# An antibody Fv against elongation factor 1-delta

The target was elongation factor 1-delta, a component of the translation elongation machinery.

Target sequence: MRIGRPKKPVLIAKSSILLVCKPWDDETDMAKLEECVRSVQADGLLWGTSKLVPVGYGIRKLQIACVVEDDKVGTDLLEEEITKFEDYVNPEWIAAFNKI

Starting Fv: VH: QVQLQESGPGLVKPSETLSLTCTVSGYSIGSGSFWGWIRQPPGKGLEWIGSIMSSGRTYYNPSLKTRVTISVDTSKNQFSLKLSSVTAADTAVYYCARFPHFISLSEDEEDNDRHIWGQGTMVTVSS VL: QSALTQPPSASGSPGQSVTISCTGTSSGFKVGGSISWYQQHPGKAPKLMIYEVNERPSGVPDRFSGSKSGNTASLTVSGLQAEDEADYYCSSLQRKFRLVFGGGTKLTVL

Here is the predicted structure of the unmutated complex.
């Protein structure tokens, strides 16, 4: 019934991560917050698309995708570098989701 | 399941150093989060003492900052509190807690791993 | 004193609703999107009931709800039950990564 298709080869251990970054309040400049996040650079890190998602009370969160090489970029590096932007990023609400 | 357990002496003499360790199981401290110490004097409210990230970066309550040292040992999956020059005012239940701000999980991650607290340990400062 | 202010007590009868407030004091202690609410029964560790103003962790009944208006966050407990009798604390992560707790509210179920 179903035609069998070969599985995609596993070539390089990579993860697709969706980061969620939340501002301190409704007065936080979200364009500058995104600029700060995108300024984080590391070997094996590639930033993707993003969007702003309302969470109520005038607050929006940044959802931003990236692809990381697993042996080069961990979530601890992203956490450490992103939380350095103390004027913009509320660290209580940074979440990361792996896809593959 | 993530669990946190405080350990250390329950009695400390005035002017000495209060020293506590929090042992974490079910989650690697090196994977992120804020690791915190909170205290509660008998019959009173909660007071944040300080927090540490897996990198060793610390944040302290300004009212306690001159007396507090928080450290992390990722190889033992533990973090610790030292509070120097204690007085009777430092008598309290001491809690360790996890305050996650990075979760490397799928979209269906469990909410029950947020803001996990230990059971607390009573520390009495008395001669 | 730039603290989160809660009423020291609140009360209601079984089946009623009670709202507990948590008010910041200045722009330096603004009630933002990081406000959380904890329930504490005597002799027990605090339990997270609400995070991010209005999000409920798994296992927390939907009769617990949170909201915010201006510089005041609120915890509403509807359909009061005897087991809801406890101390309730709001908390907020502030700029410079300071974690602040409100003074606590003792909820009595009459």
């Amino acid at each position: 019934m179903r035609i069998g298709r070969p599985k995609k080869p596993v070539l390089i251990a990579k993860s697709s991560i969706l980061l969620v970054c939340k501002p301190w309040d409704d007065e936080t400049d979200m364009a500058k917050l995104e600029e700060c996040v995108r300024s984080v650079q590391a070997d094996g890190l590639l930033w993707g698309t993003s969007k702003l998602v309302p969470v109520g009370y005038g607050i929006r969160k940044l959802q931003i995708a990236c692809v990381v090489e697993d042996d080069k970029v961990g979530t601890d590096l992203l956490e450490e570098e992103i939380t350095k932007f103390e004027d913009y990023v509320n660290p209580e609400w940074i979440a990361a989701f792996n896809k593959i | 399941q993530v669990q946190l357990q405080e350990s250390g002496p329950g009695l400390v003499k005035p002017s000495e150093t209060l020293s506590l360790t929090c042992t974490v199981s079910g989650y690697s401290i090196g994977s992120g989060s804020f690791w915190g110490w909170i205290r509660q004097p008998p019959g009173k409210g909660l007071e944040w003492i300080g927090s540490i990230m897996s990198s060793g970066r610390t944040y302290y309550n300004p009212s306690l900052k001159t007396r507090v040292t928080i450290s992390v040992d990722t190889s033992k999956n533990q973090f610790s509190l030292k509070l120097s020059s204690v007085t009777a005012a430092d008598t309290a239940v001491y809690y360790c807690a996890r305050f996650p701000h990075f979760i490397s999980l799928s979209e269906d991650e469990e909410d029950n791993d947020r803001h996990i607290w230990g059971q607390g340990t009573m520390v009495t400062v008395s001669s | 004193q730039s603290a989160l202010t809660q009423p020291p007590s609140a009360s209601g009868s079984p089946g009623q609703s009670v709202t507990i407030s948590c008010t910041g004091t200045s722009s330096g202690f603004k009630v933002g999107g990081s406000i959380s609410w904890y329930q504490q029964h005597p002799g027990k560790a605090p339990k997270l009931m609400i995070y991010e103003v209005n999000e409920r962790p798994s296992g927390v009944p939907d009769r617990f709800s949170g909201s915010k208006s201006g510089n005041t966050a609120s915890l509403t407990v509807s359909g009061l039950q005897a087991e809801d009798e406890a101390d309730y604390y709001c908390s907020s992560l502030q700029r410079k990564f300071r974690l602040v707790f409100g003074g606590g509210t003792k909820l009595t179920v009459l």

The structures and binding effects below came from computation rather than experiment. Numbering is sequential along each chain, and residues without a VH or VL label belong to the target.

The starting design set CDR-H2 against an acidic helix, where VH R57 formed a salt bridge with E80. CDR-H3 touched L19 and P91. The light chain lay across W24 and Y57, with VL K30 and VL R95 pairing with the acidic D25–E27 loop. Each mutant was compared with the parent sequence, the best design up to that point.

## CDR-H3 and the W24 loop

Mutant 1 was VH E109D + VL L93Y. The glutamate had no stable target contact, while the leucine rested on W24 and P91. Predicted affinity decreased. No reliable pose emerged, so crowding by the larger tyrosine was only a possibility.

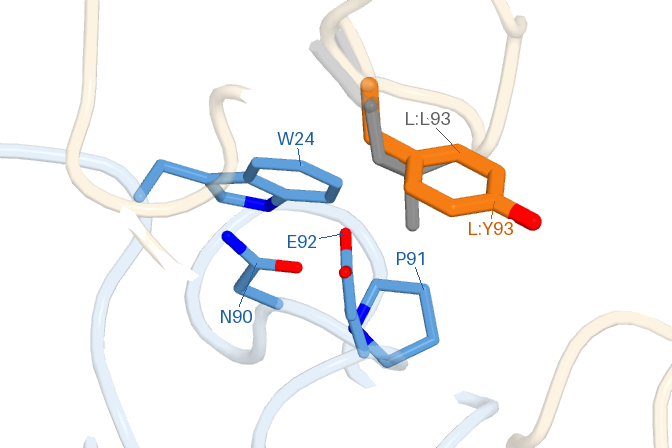
VL L93Y near W24 and P91, with the old side chain gray, the new one orange and target residues blue. The close-ups each come from a single predicted structure, whose polar contacts are dashed; only those that persist from model to model count as bonds in the text.

Mutant 2, VH H101G + VL G33I, replaced a histidine lying on P91 and a glycine grazing K22 and W24. Predicted affinity increased, and this became the parent sequence. VH G101 and VL I33 formed main-chain hydrogen bonds with W93 and W24, respectively, and the isoleucine packed against I59. Glycine may have let CDR-H3 approach more closely while isoleucine covered a nonpolar patch, though their contributions were not separated.

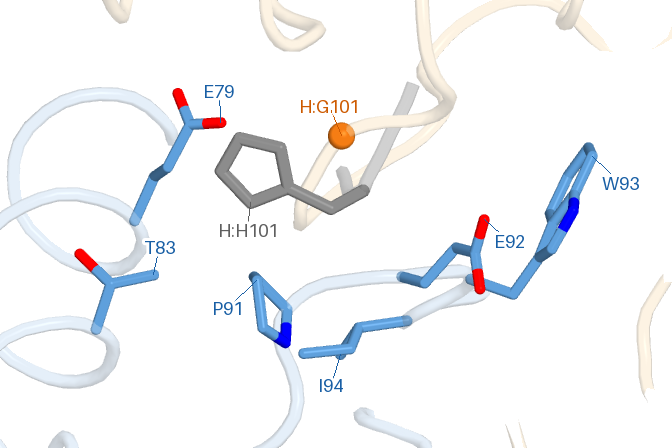
VH H101G near P91, W93 and I94.

Mutant 3, VH F102D + VL I33L, altered that isoleucine and a phenylalanine seated on L78, E79 and I94. The pair was computed to be unfavorable. VH D102 put a negative charge beside E79, probably trading hydrophobic packing for repulsion. VL L33 still reached I59 but lost the backbone bond to W24.

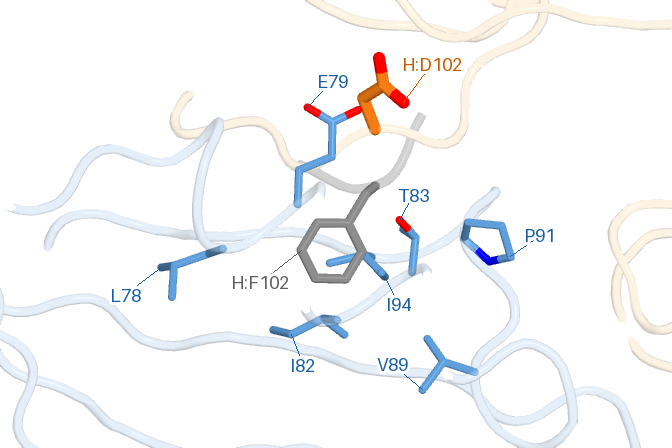
VH F102D near L78, E79 and I94.

Mutant 4, VL I33V + VL S34I, changed the isoleucine at W24 and I59 along with a serine hydrogen-bonded to N90 and E92. Predicted affinity decreased sharply. The pose was too uncertain to interpret, although isoleucine lacks the hydroxyl that suited these polar partners.

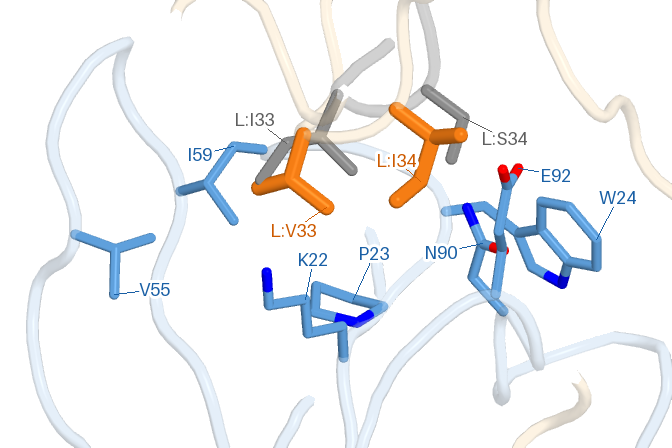
VL I33V + VL S34I near W24, I59, N90 and E92.

In mutant 5, VH H115L + VL I33E, a histidine skimming E92 and W93 was replaced together with the same isoleucine. The swaps were computed to be unfavorable. VH L115 found no stable partner, VL E33 only brushed W24, and the salt bridge from VL K30 to D26 disappeared. A carboxylate was probably ill suited to a nonpolar patch beside an acidic loop.

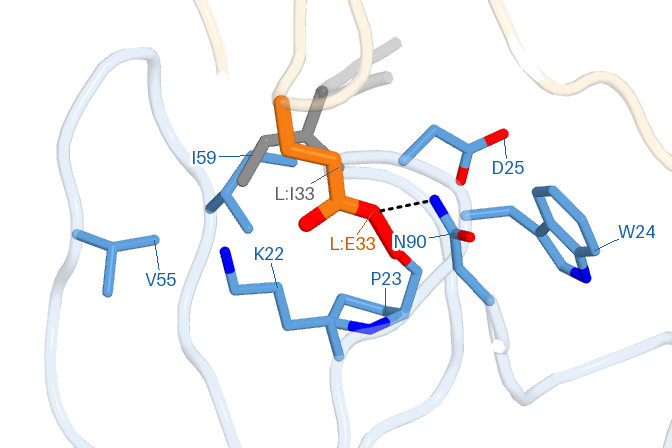
VL I33E near W24, D25 and I59.

## The acidic helix and the W93 edge

Mutant 6 combined VH S31R + VH M53F + VL V53I + VL N54S. VH S31 had no lasting contact, VH M53 lay against E79, VL V53 packed on Y57, and VL N54 hydrogen-bonded to Y57. Predicted affinity increased, giving a new parent sequence. VH R31 stayed unengaged, VH F53 lightly touched the helix, VL I53 remained on Y57, and VL S54 lost the hydrogen bond. Elsewhere, VH D113 gained packing on W93 and VL I33 on W24, but the contacts did not clearly explain the gain.

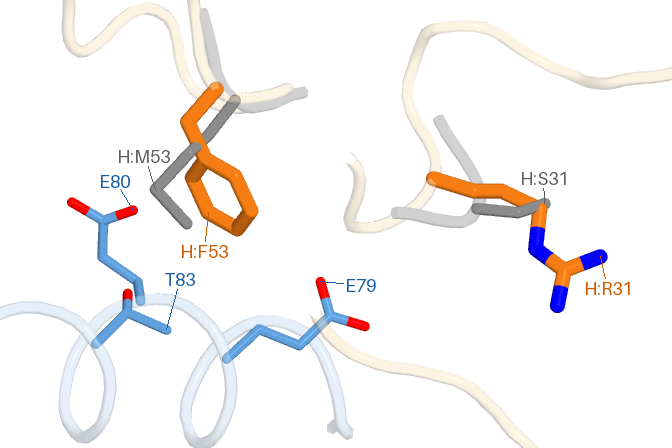
VH M53F + VH S31R with E79, E80 and T83.

Mutant 7 was VH F53Y + VH G101K + VH F102I + VL I33G. VH F53 had grazed the helix, VH G101 had bonded to the W93 and I94 backbone, VH F102 had nestled between helix and strand, and VL I33 had covered K22, W24, V55 and I59. A large decrease in predicted affinity followed. VH Y53 still only grazed the helix, and VH K101 lay on T83, P91 and E92 without the backbone bonds. VH I102 made slight contact, and VL G33 kept only its bond to W24. Lost backbone pairing and hydrophobic packing probably both mattered.

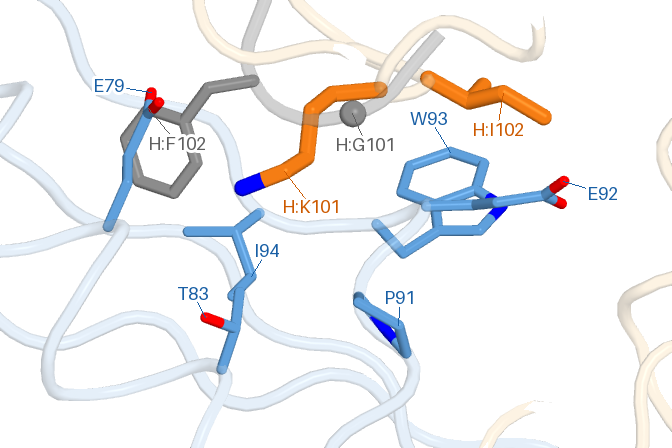
VH F102I + VH G101K near T83, P91 and I94, with the old binder laid onto the new pose.

Mutant 8, VH F53D + VL S34Q + VL Y51S, replaced the phenylalanine beside the helix, the serine bonded to N90 and a framework tyrosine on W93. Predicted affinity decreased. VL Q34 hydrogen-bonded to N90 and E92, but VH D53 and VL S51 lost touch with the target. VH S55 and VH R57 also released E80, perhaps because the aspartate repelled the acidic helix.

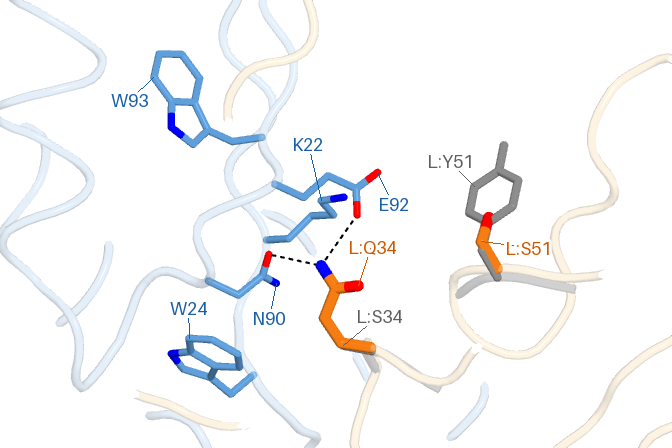
VL S34Q + VL Y51S near N90, E92 and W93.

Mutant 9 was VH R57Q + VH G101F + VL E52S + VL R95G. The glycine had paired with the target backbone, and the others had formed salt bridges: VH R57 with E80, VL E52 with K22 and K61, and VL R95 with D25. The set was computed to be strongly unfavorable. Without a dependable pose, lost charge pairing and added bulk in CDR-H3 remained untested explanations.

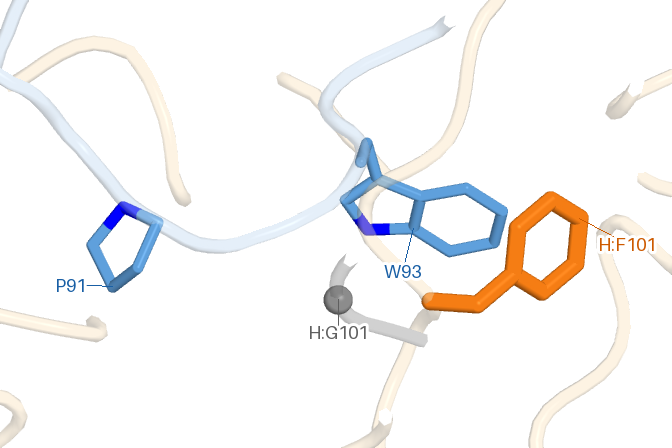
VH G101F near P91 and W93, with the mutant laid onto the earlier design's pose.

## The I94–F97 strand and its surroundings

Mutant 10 comprised VH R57L + VH L105Y + VL Q94M + VL F97N. VH R57 had engaged E80 and T83, and VH L105 had packed on A95 and F97 while bonding to the A96 backbone. VL Q94 and VL F97 had brushed W24 and P91, respectively. Predicted affinity decreased steeply. VH L57 only skimmed T83, and VH Y105 moved onto I17, while VL M94 and VL N97 kept their neighbors. Other CDR-H3 backbone bonds vanished too, suggesting that both helix and strand were held less well.

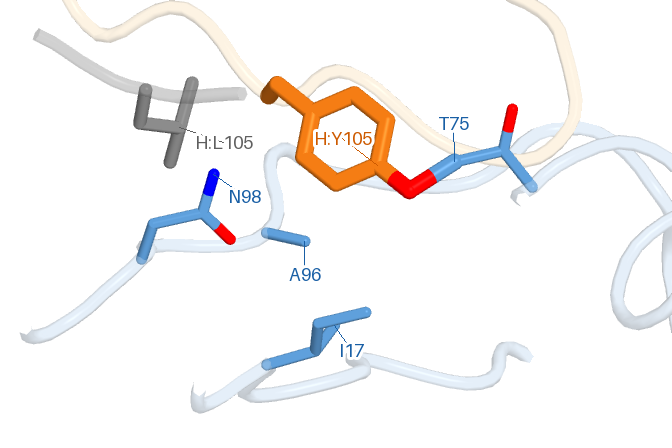
VH L105Y near I17 and A96, with the old binder laid onto the new pose.

Mutant 11, VH G101D + VH F102G + VL I33F + VL L93I, changed the backbone-paired glycine, the phenylalanine between helix and strand, and two aliphatic residues on W24. It was computed to be highly unfavorable. Both VL replacements still packed against the target. VH D101, however, sat near the like-charged E79, and VH G102 offered only backbone bonds, to W93 and A95. Repulsion, lost aromatic packing and shifted strand pairing were plausible causes.

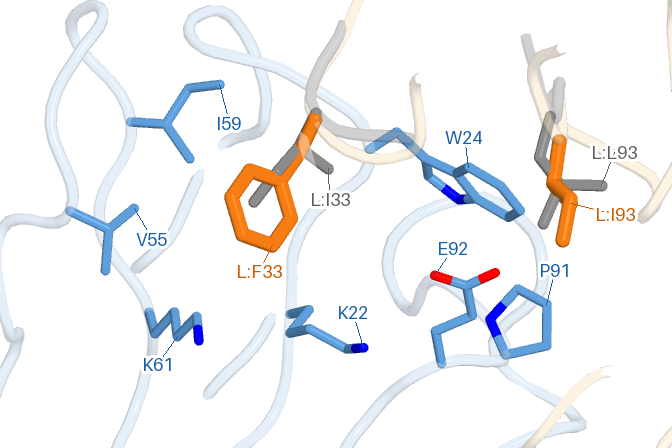
VL I33F + VL L93I near W24, I59 and P91.

Mutant 12, VH P100G + VH L105A, shortened a proline packed and backbone-bonded to W93 and the leucine on A95 and F97. This combination was computed to be favorable and became the parent sequence. VH G100 made only light contact, while VH A105 kept the A96 bond and F97 packing. VH F34 and VH F53 gained packing on T83, so a smaller, more flexible loop may have let the heavy chain settle against the helix.

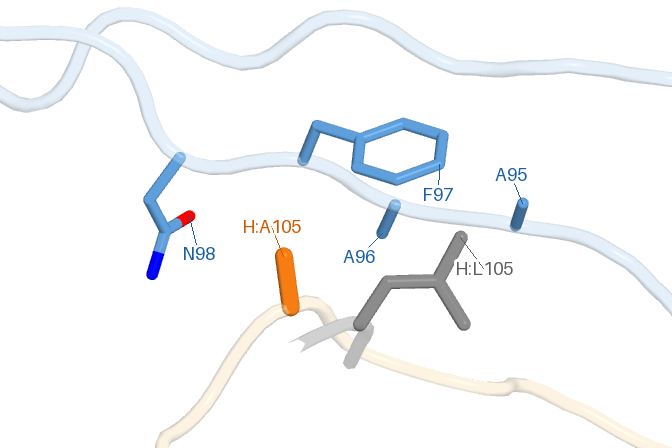
VH L105A beside A95, A96 and F97.

## Around W93, E79 and W24

Mutant 13 was VH R31F + VH R98D + VH F99L. VH R31 had grazed E79, VH R98 had rested on W93, and VH F99 had brushed E92 and W93. Predicted affinity decreased markedly. VH F31 and VH D98 had no stable contacts, VH L99 only skimmed E92, and VH F34 left T83 and P91. Charge reversal near this acidic surface, or a reshaped CDR-H3 base, may have been responsible.

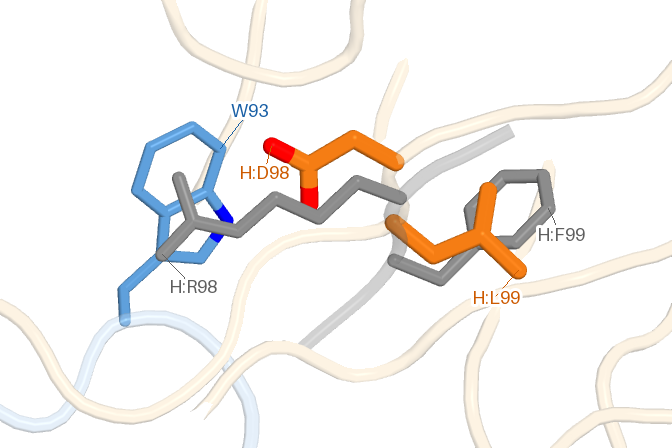
VH F99L + VH R98D with W93.

Mutant 14 joined VH F34Y + VH S104H + VL R95M. The phenylalanine had packed on T83 and P91, and the serine had grazed A96. The arginine had lain on W24, with a salt bridge to D25 and hydrogen bonds to T28 and the D87 backbone. Predicted affinity increased, and the swaps entered the parent sequence. VH Y34 preserved its packing, VH H104 hydrogen-bonded to E79, and VL M95 lay against W24 and D87. The new bond and retained packing may have outweighed the arginine's lost polar contacts.

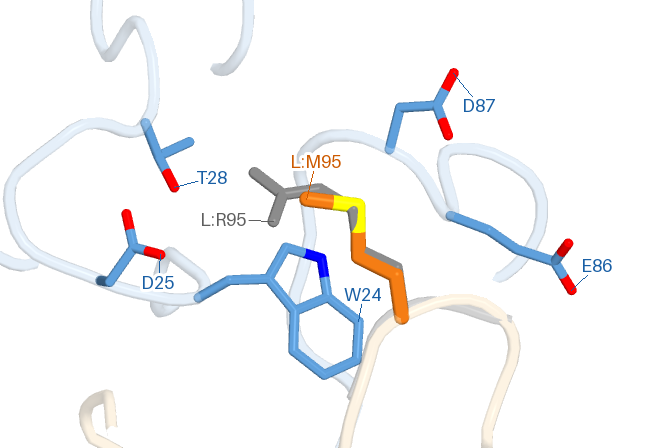
VL R95M near W24, D25 and D87.

Mutant 15 was VH G30Y + VH I103Y + VL I33V + VL L93I. VH G30 had grazed E79, and VH I103 had packed on W93 while pairing with I94 and A96. VL I33 had touched W24 and I59, and VL L93 had touched W24, P91 and E92. The outcome was computed to be unfavorable. VH Y30 was unengaged and VL I93 lost P91, but VH Y103 and VL V33 preserved their contacts, leaving the decrease largely unexplained.

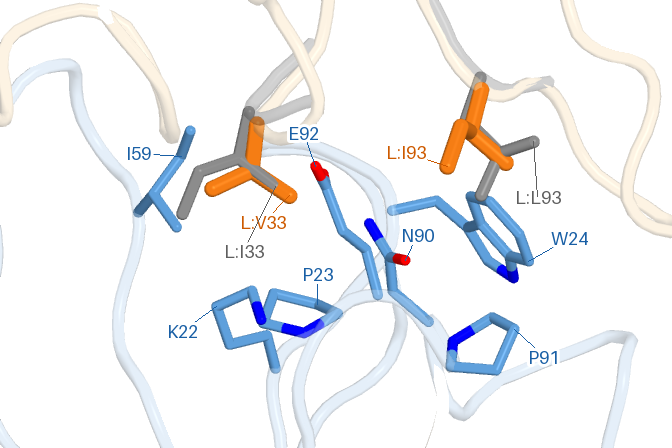
VL I33V + VL L93I near W24, I59 and P91.

## The interface as a whole

The best design was mutant 14, which accumulated the swaps of mutants 2, 6, 12 and 14. Its predicted affinity was far higher than at the start, and its interface was modelled with confidence.

Final Fv: VH: QVQLQESGPGLVKPSETLSLTCTVSGYSIGRGSYWGWIRQPPGKGLEWIGSIFSSGRTYYNPSLKTRVTISVDTSKNQFSLKLSSVTAADTAVYYCARFGGFIHASEDEEDNDRHIWGQGTMVTVSS VL: QSALTQPPSASGSPGQSVTISCTGTSSGFKVGISISWYQQHPGKAPKLMIYEISERPSGVPDRFSGSKSGNTASLTVSGLQAEDEADYYCSSLQMKFRLVFGGGTKLTVL

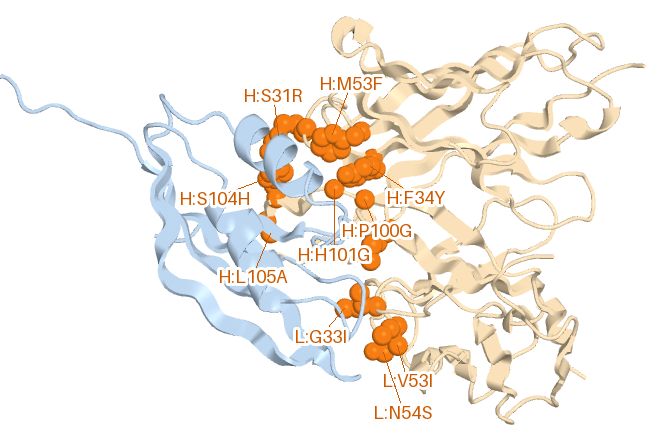
The final complex, with the target pale blue, the binder pale orange and side chains differing from the start as orange spheres.

Because swaps came in groups, preferences at single positions were inferences. The predictions favored a CDR-H3 that paired its backbone with I94 and A96, with small residues at VH 100, 101 and 105 and phenylalanine at VH 102 filling the space among L78, I82 and I94. Along the acidic helix they favored aromatic packing at VH 34 and 53 and hydrogen-bond donors at VH 55, 57 and 104, with arginine at VH 57 opposite E80. VH R98 and VH I103 covered W93.

Around W24, the predictions favored isoleucine at VL 33, leucine at VL 93 and a long side chain at VL 95, which did not need a charge. Serine at VL 34 served N90 and E92, while VL K30 and VL E52 complemented the acidic loop and K22. The changes to avoid, as predicted, were new carboxylates near the acidic helix, W93 or the W24 loop, bulk at VH 101, and loss of VH F102 or VH R57.